Side-chain replacements in a nanobody against ClpS

ClpS is a bacterial adapter protein that delivers substrates to the ATP-dependent Clp protease. The site in question is a helical surface where hydrophobic and aromatic side chains lie among acidic ones.

The target sequence is MSSCTSCEVKDQTNTAQLPEWGKRYKVILLNDDVTTMDFVVMILLDVFLKSFDDAVELMFQIHYEGMGIAGVYVKEIAEAKQEQVRQLAAAAGFPLRCTLMQE

The starting nanobody is QVQLVESGGGLVQAGGSLRLSCAVSGRISSISIRGWFRQAPGKEREFVATIIWITGFALYADSVKGRFTISRDTAKNMVFLQMNSLKIEDTALYYCAVQEFERDPGGRVRRLKDYWGQGTQVTVSS

Predicted complex (target, then binder):
Amino acid sequence: MSSCTSCEVKDQTNTAQLPEWGKRYKVILLNDDVTTMDFVVMILLDVFLKSFDDAVELMFQIHYEGMGIAGVYVKEIAEAKQEQVRQLAAAAGFPLRCTLMQE
Amino acid sequence: QVQLVESGGGLVQAGGSLRLSCAVSGRISSISIRGWFRQAPGKEREFVATIIWITGFALYADSVKGRFTISRDTAKNMVFLQMNSLKIEDTALYYCAVQEFERDPGGRVRRLKDYWGQGTQVTVSS
Repeated sequence: MSSCTSCEVKDQTNTAQLPEWGKRYKVILLNDDVTTMDFVVMILLDVFLKSFDDAVELMFQIHYEGMGIAGVYVKEIAEAKQEQVRQLAAAAGFPLRCTLMQE
Repeated sequence: QVQLVESGGGLVQAGGSLRLSCAVSGRISSISIRGWFRQAPGKEREFVATIIWITGFALYADSVKGRFTISRDTAKNMVFLQMNSLKIEDTALYYCAVQEFERDPGGRVRRLKDYWGQGTQVTVSS
């Protein structure tokens, strides 16, 4: 289990040593056979604010490896990102799954 | 081994159009990004447009949206930039570029090599 590499001062904590409120969650995108690669790139750009190169690399990882970690955040932010992905995928008609996993 | 050769640049009046071409010789993975960058005299190189090779998904800099179109011909291994409604500020040396990715033996995707052309000059006159 690896730690988050992009720790923000206010949101980055060592979950092994902190209360429940300080724990961080991986936001994970899962591959499926319907969601287009283009849509995944758009999500990574707009929701997770990746650079284009990083978004494409991660999209390929999701496509070929089955899943990818889009970011690591404290619980409230991770849930907001998950919900944002759900809303955008539903509006576009894609079954893209976004799950959370405690770091 | 891998070479990128741009063509189609030239002198054009403002409001005019040009089409840039980039021919890629050699083998590059289909999991790649290809695109166009430009550099005006005294300025840093800036992003213009990119296309994901296998899907055709395109992304544009805000300054060129609605005027420029990137496209590809996968059979000829070429990428194009159609530039319409050209402005004086579009004057620059335009570079074709490719970012290649690979799948390692473990199935992981990683960034590999990038490639750059020599550039083709676009000059927009009033």

Both chains are numbered sequentially, without an antibody numbering scheme. All structures and outcomes here come from calculation, and none has been measured.

At the start, the nanobody's CDR1 and CDR2 loops cover the target's Phe52, Val56 and Phe60, with CDR2 also reaching Met37 and Asp38. CDR3 runs along the target from Asp53 to Glu65. Each variant is built on the best design so far and compared with it.

The first replacement is Arg108Asn in CDR3, where the arginine rests against the target's Glu65. It is predicted to weaken binding. No reliable pose emerges, but a short, neutral side chain plausibly suits the glutamate less well than a long, positive one.

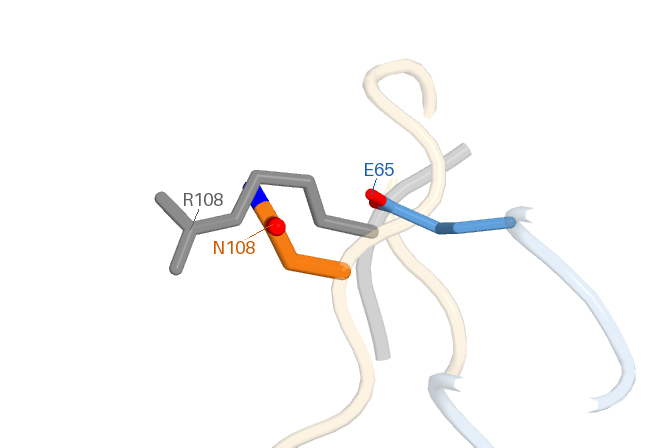
Arg108Asn beside Glu65, with the old side chain gray, the new one orange and the target blue. In every panel, a dashed line is a polar contact in that particular model; the text counts only contacts that most of the models share.

Phe57Tyr adds a hydroxyl to a CDR2 ring that touches the target's Asp38 and Val41. Predicted affinity falls. The new contacts are uncertain, though the hydroxyl may be hard to accommodate where the ring meets the helix.

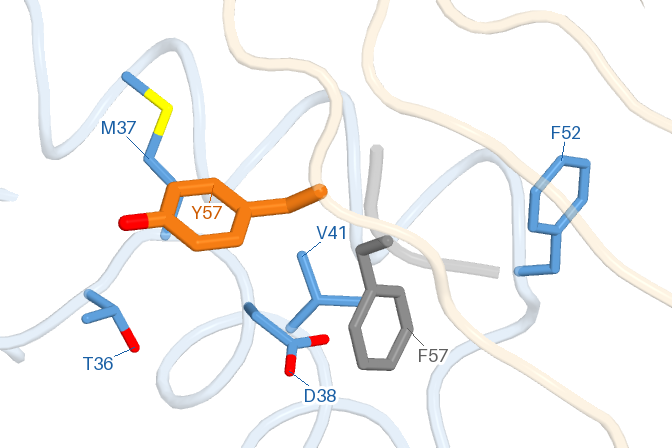
Phe57Tyr with target residues Met37, Asp38, Val41 and Phe52.

Arg111Ser changes a CDR3 residue that forms salt bridges with the target's Asp54 and Glu57 and hydrogen bonds to the backbone of Asp53. The calculation disfavors it and cannot place the nanobody with confidence. Serine probably lacks the reach and charge this acidic stretch calls for.

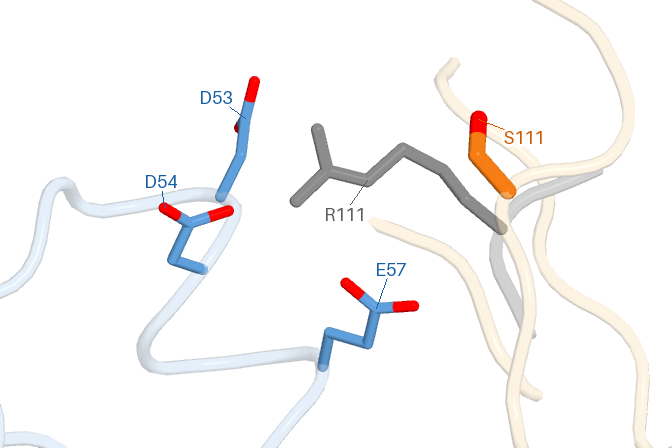
Arg111Ser laid onto the earlier design's pose, near target residues Asp53, Asp54 and Glu57.

Gln99Thr alters a CDR3 residue with no consistent target contact. It is predicted to strengthen binding and is carried forward. Thr99 only grazes the target's Asp53, and the binder's Phe57 loses contact with the target's Val41, so the contacts do not explain the gain.

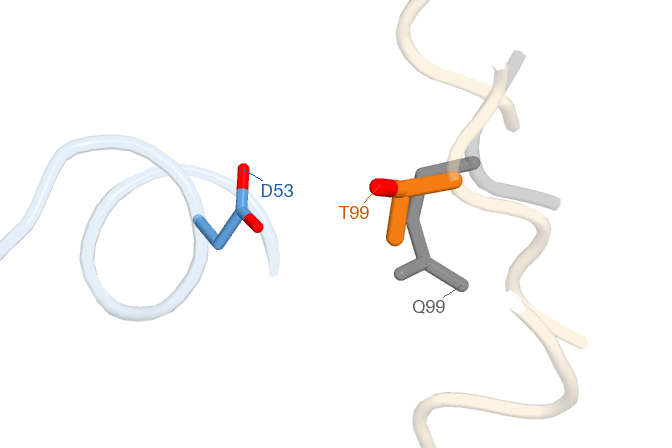
Gln99Thr with the target's Asp53.

Arg108Glu reverses the charge of the CDR3 residue lying against the target's Glu65. It is predicted to diminish binding, and the pose is unresolved. The glutamates may repel each other, but since neutral asparagine is also disfavored, losing arginine could be the shared cause.

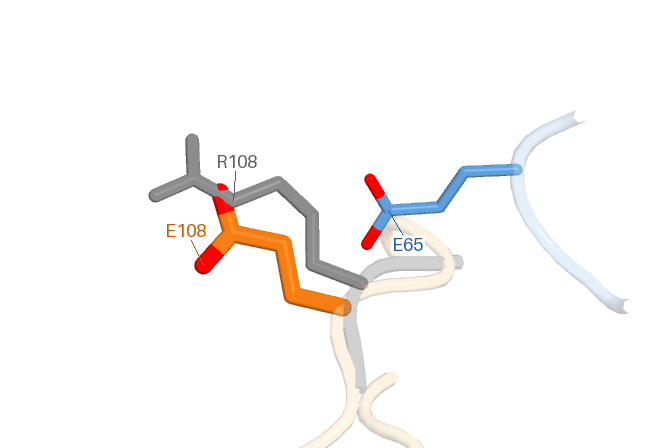
Arg108Glu with the target's Glu65.

Ile33Val trims a carbon from a CDR1 side chain that sits on the target's Phe52 and Val56. Predicted affinity falls. There is no dependable pose to inspect, but valine may leave this hydrophobic patch less well filled.

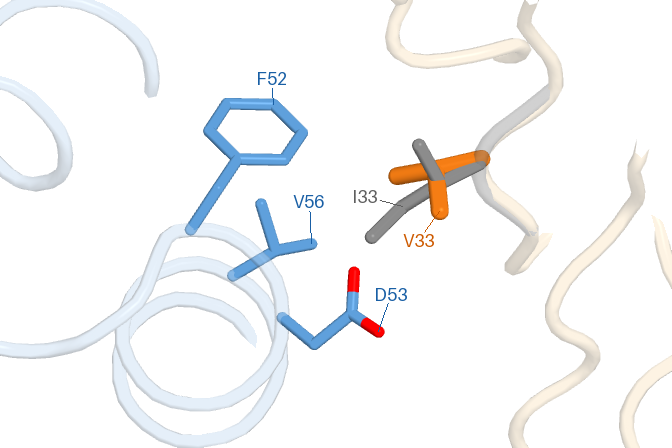
Ile33Val laid onto the earlier design's pose, near target residues Phe52, Asp53 and Val56.

Phe101Leu replaces the CDR3 ring lying across the target's Val56, Glu57 and Phe60. The calculation strongly disfavors it and finds no convincing arrangement of the complex. Leucine is still hydrophobic, so the ring's broad, flat surface is probably what counts.

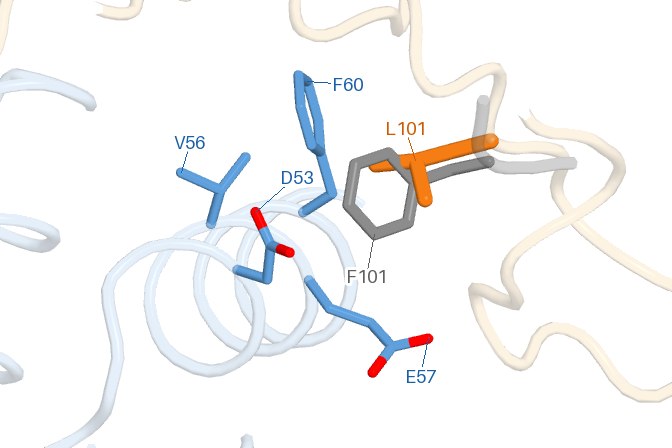
Phe101Leu with target residues Asp53, Val56, Glu57 and Phe60.

Thr50Arg puts a long, charged side chain in CDR2, where threonine touches the target's Phe52. Predicted affinity rises sharply, and this variant becomes the best design so far. Arg50 keeps the Phe52 contact and adds a salt bridge to the target's Asp53, while the binder's Phe57 now also meets Phe52. Arginine seems to suit both neighbors, offering an aliphatic stem to the ring and a positive tip to the acid.

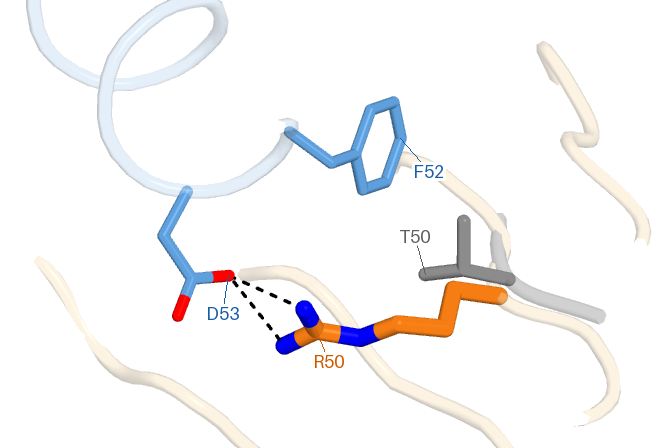
Thr50Arg with target residues Phe52 and Asp53.

Val109His changes a CDR3 residue that nestles against the target's Phe60, Gln61 and Tyr64 and makes backbone hydrogen bonds to Gln61 and Glu65. It is predicted to weaken binding. Histidine retains the aromatic contacts but loses the Gln61 packing and the hydrogen bonds. The binder's Arg108 leaves Glu65, and its Arg103 forms a salt bridge there. The larger side chain likely displaces the loop's backbone.

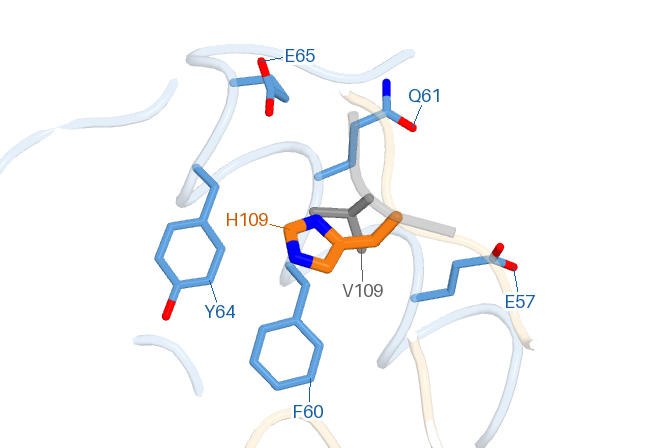
Val109His with target residues Phe60, Gln61, Tyr64 and Glu65.

Ile52Ala shortens a CDR2 side chain in contact with the target's Val41, Phe52 and Val56. Predicted affinity falls steeply. The pose is uncertain, but a lone methyl group would probably leave a cavity among these nonpolar residues.

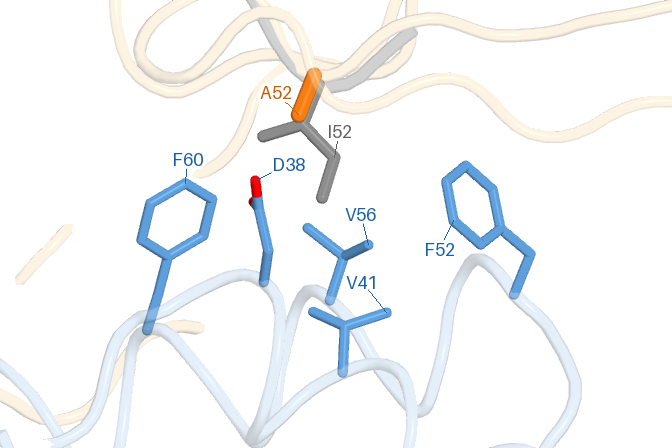
Ile52Ala laid onto the earlier design's pose, near target residues Val41, Phe52 and Val56.

Ile33Arg brings a positive charge to the CDR1 position that now touches the target's Phe52, Asp53 and Val56. It is predicted to diminish binding greatly, and no trustworthy pose results. Despite the nearby acid, arginine may be too large and polar for this spot, and Asp53 already has a partner in the binder's Arg50.

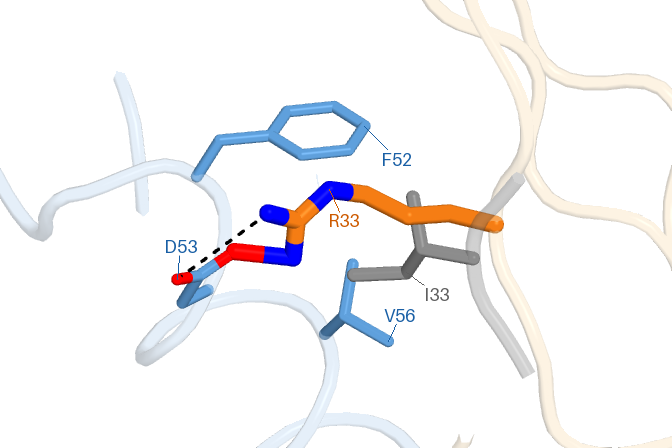
Ile33Arg with target residues Phe52, Asp53 and Val56.

Ile33Phe offers the same target residues an aromatic ring in place of isoleucine. The calculation strongly disfavors it. The ring keeps those contacts, but the binder's Ile52 and Phe57 both come away from the target's Phe52, and Ile52 picks up the target's Met59. The extra bulk appears to disturb the neighboring packing. Together with valine and arginine, this suggests a space closely fitted to isoleucine.

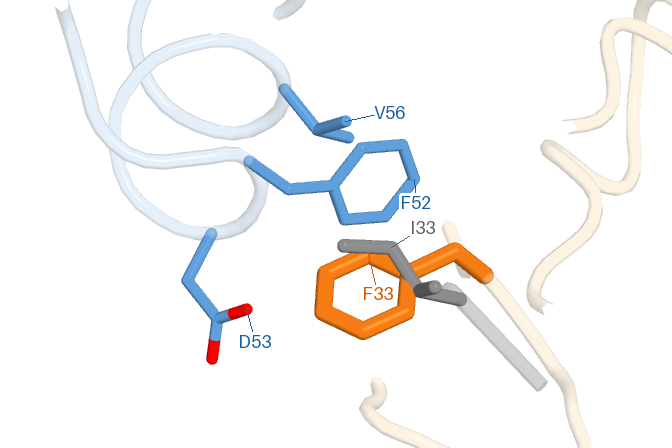
Ile33Phe with target residues Phe52, Asp53 and Val56.

Ile31Met exchanges a branched CDR1 side chain, resting on the target's Phe60 and Tyr64, for a longer, unbranched one. It is predicted to boost binding and is kept. Methionine touches the same rings, and its flexibility may let it fit them better. Elsewhere, the binder's Thr55 gains packing against the target's Asp38, while its Ile33 and Phe57 lose contact with the target's Asp53 and Met42, respectively. The contacts alone do not settle the cause.

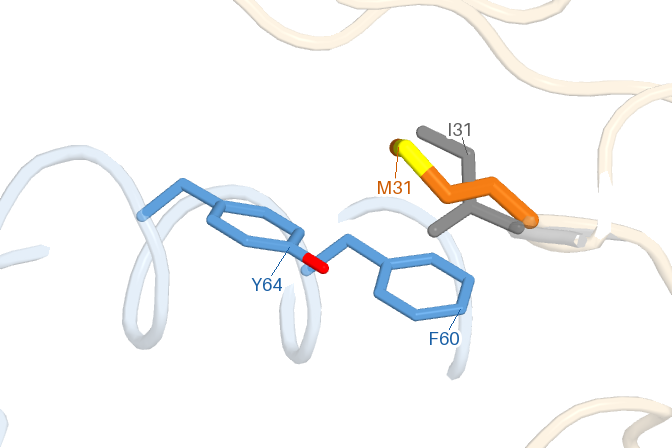
Ile31Met with target residues Phe60 and Tyr64.

Arg111Ser returns in this new background, where the arginine leans on the target's Asp53 and makes a backbone hydrogen bond to Glu57, without its earlier salt bridges. Predicted affinity falls sharply, and again the pose is unreliable. Those bridges therefore seem not to be the whole story: arginine's packing, or its general attraction to an acidic surface, may matter too.

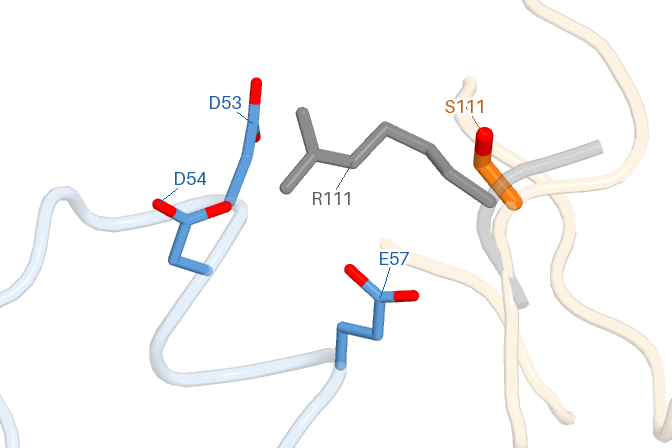
Arg111Ser with target residues Asp53, Asp54 and Glu57.

Met31Phe places a ring where the CDR1 methionine touches the target's Phe60 and Tyr64. It is predicted to weaken binding substantially. Phe31 holds Tyr64 but loses Phe60, although the binder's Ile33 regains the target's Asp53. A rigid ring apparently cannot engage both aromatics as methionine and isoleucine do.

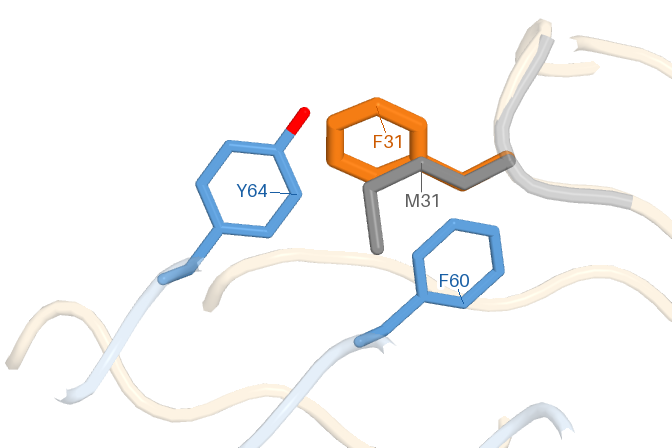
Met31Phe with target residues Phe60 and Tyr64.

Val109Ile adds a carbon to the CDR3 valine, which now contacts the target's Phe60 and Gln61 and makes a backbone hydrogen bond to Gln61. Predicted affinity is essentially unchanged, and valine stays. Isoleucine preserves all these interactions, probably because, unlike histidine, it shares valine's branched shape.

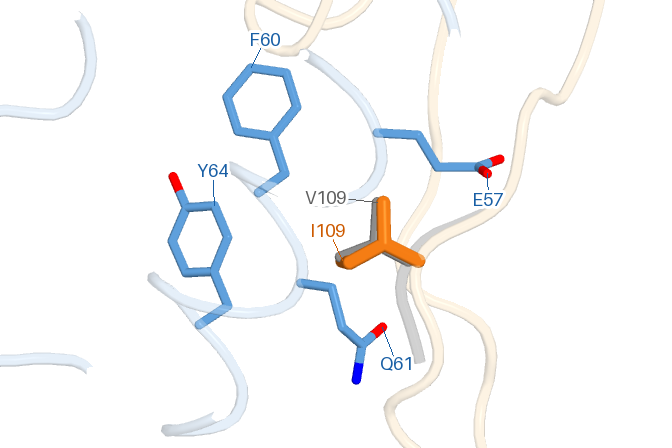
Val109Ile with target residues Glu57, Phe60, Gln61 and Tyr64.

The best design overall carries Ile31Met, Thr50Arg and Gln99Thr. The calculation favors it over the start by a wide margin and models its interface with confidence.

Its sequence is QVQLVESGGGLVQAGGSLRLSCAVSGRISSMSIRGWFRQAPGKEREFVARIIWITGFALYADSVKGRFTISRDTAKNMVFLQMNSLKIEDTALYYCAVTEFERDPGGRVRRLKDYWGQGTQVTVSS

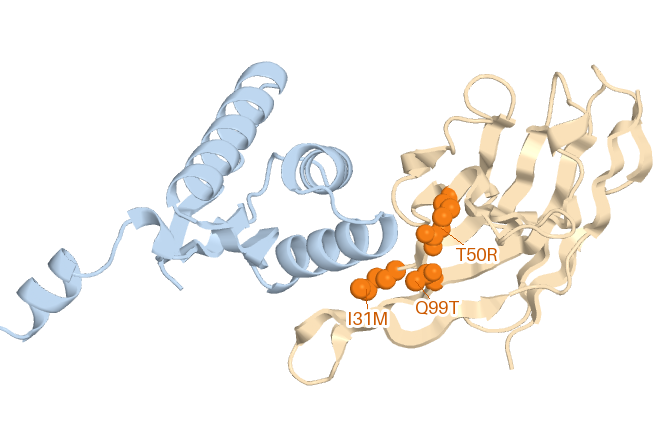
The final complex, with ClpS pale blue, the nanobody pale orange and the replaced side chains as orange spheres.

Against ClpS, the predictions favor a closely fitted hydrophobic center with positive residues around it. The binder's Ile33 and Ile52 cover the target's Phe52 and Val56, and its Phe101 lays a ring across Val56 and Phe60. Binder position 57 does better with phenylalanine than tyrosine, position 31 with a flexible methionine reaching the target's Phe60 and Tyr64, and position 109 with a branched aliphatic residue that preserves the backbone hydrogen bond to the target's Gln61.

Among the binder's polar residues, Arg50 brings the largest predicted gain, touching the target's Phe52 while pairing with Asp53. Arginine is also preferred at binder positions 108 and 111, and threonine at 99 for reasons that remain unclear. In the final model, the binder's Thr55 hydrogen bonds to the target's Asp38 and its Arg103 pairs with Glu65, though neither position is varied. The predictions argue against removing arginines beside the target's acids, shrinking the central hydrophobic side chains, putting a charge at binder position 33, or introducing rings at 31, 33 or 109.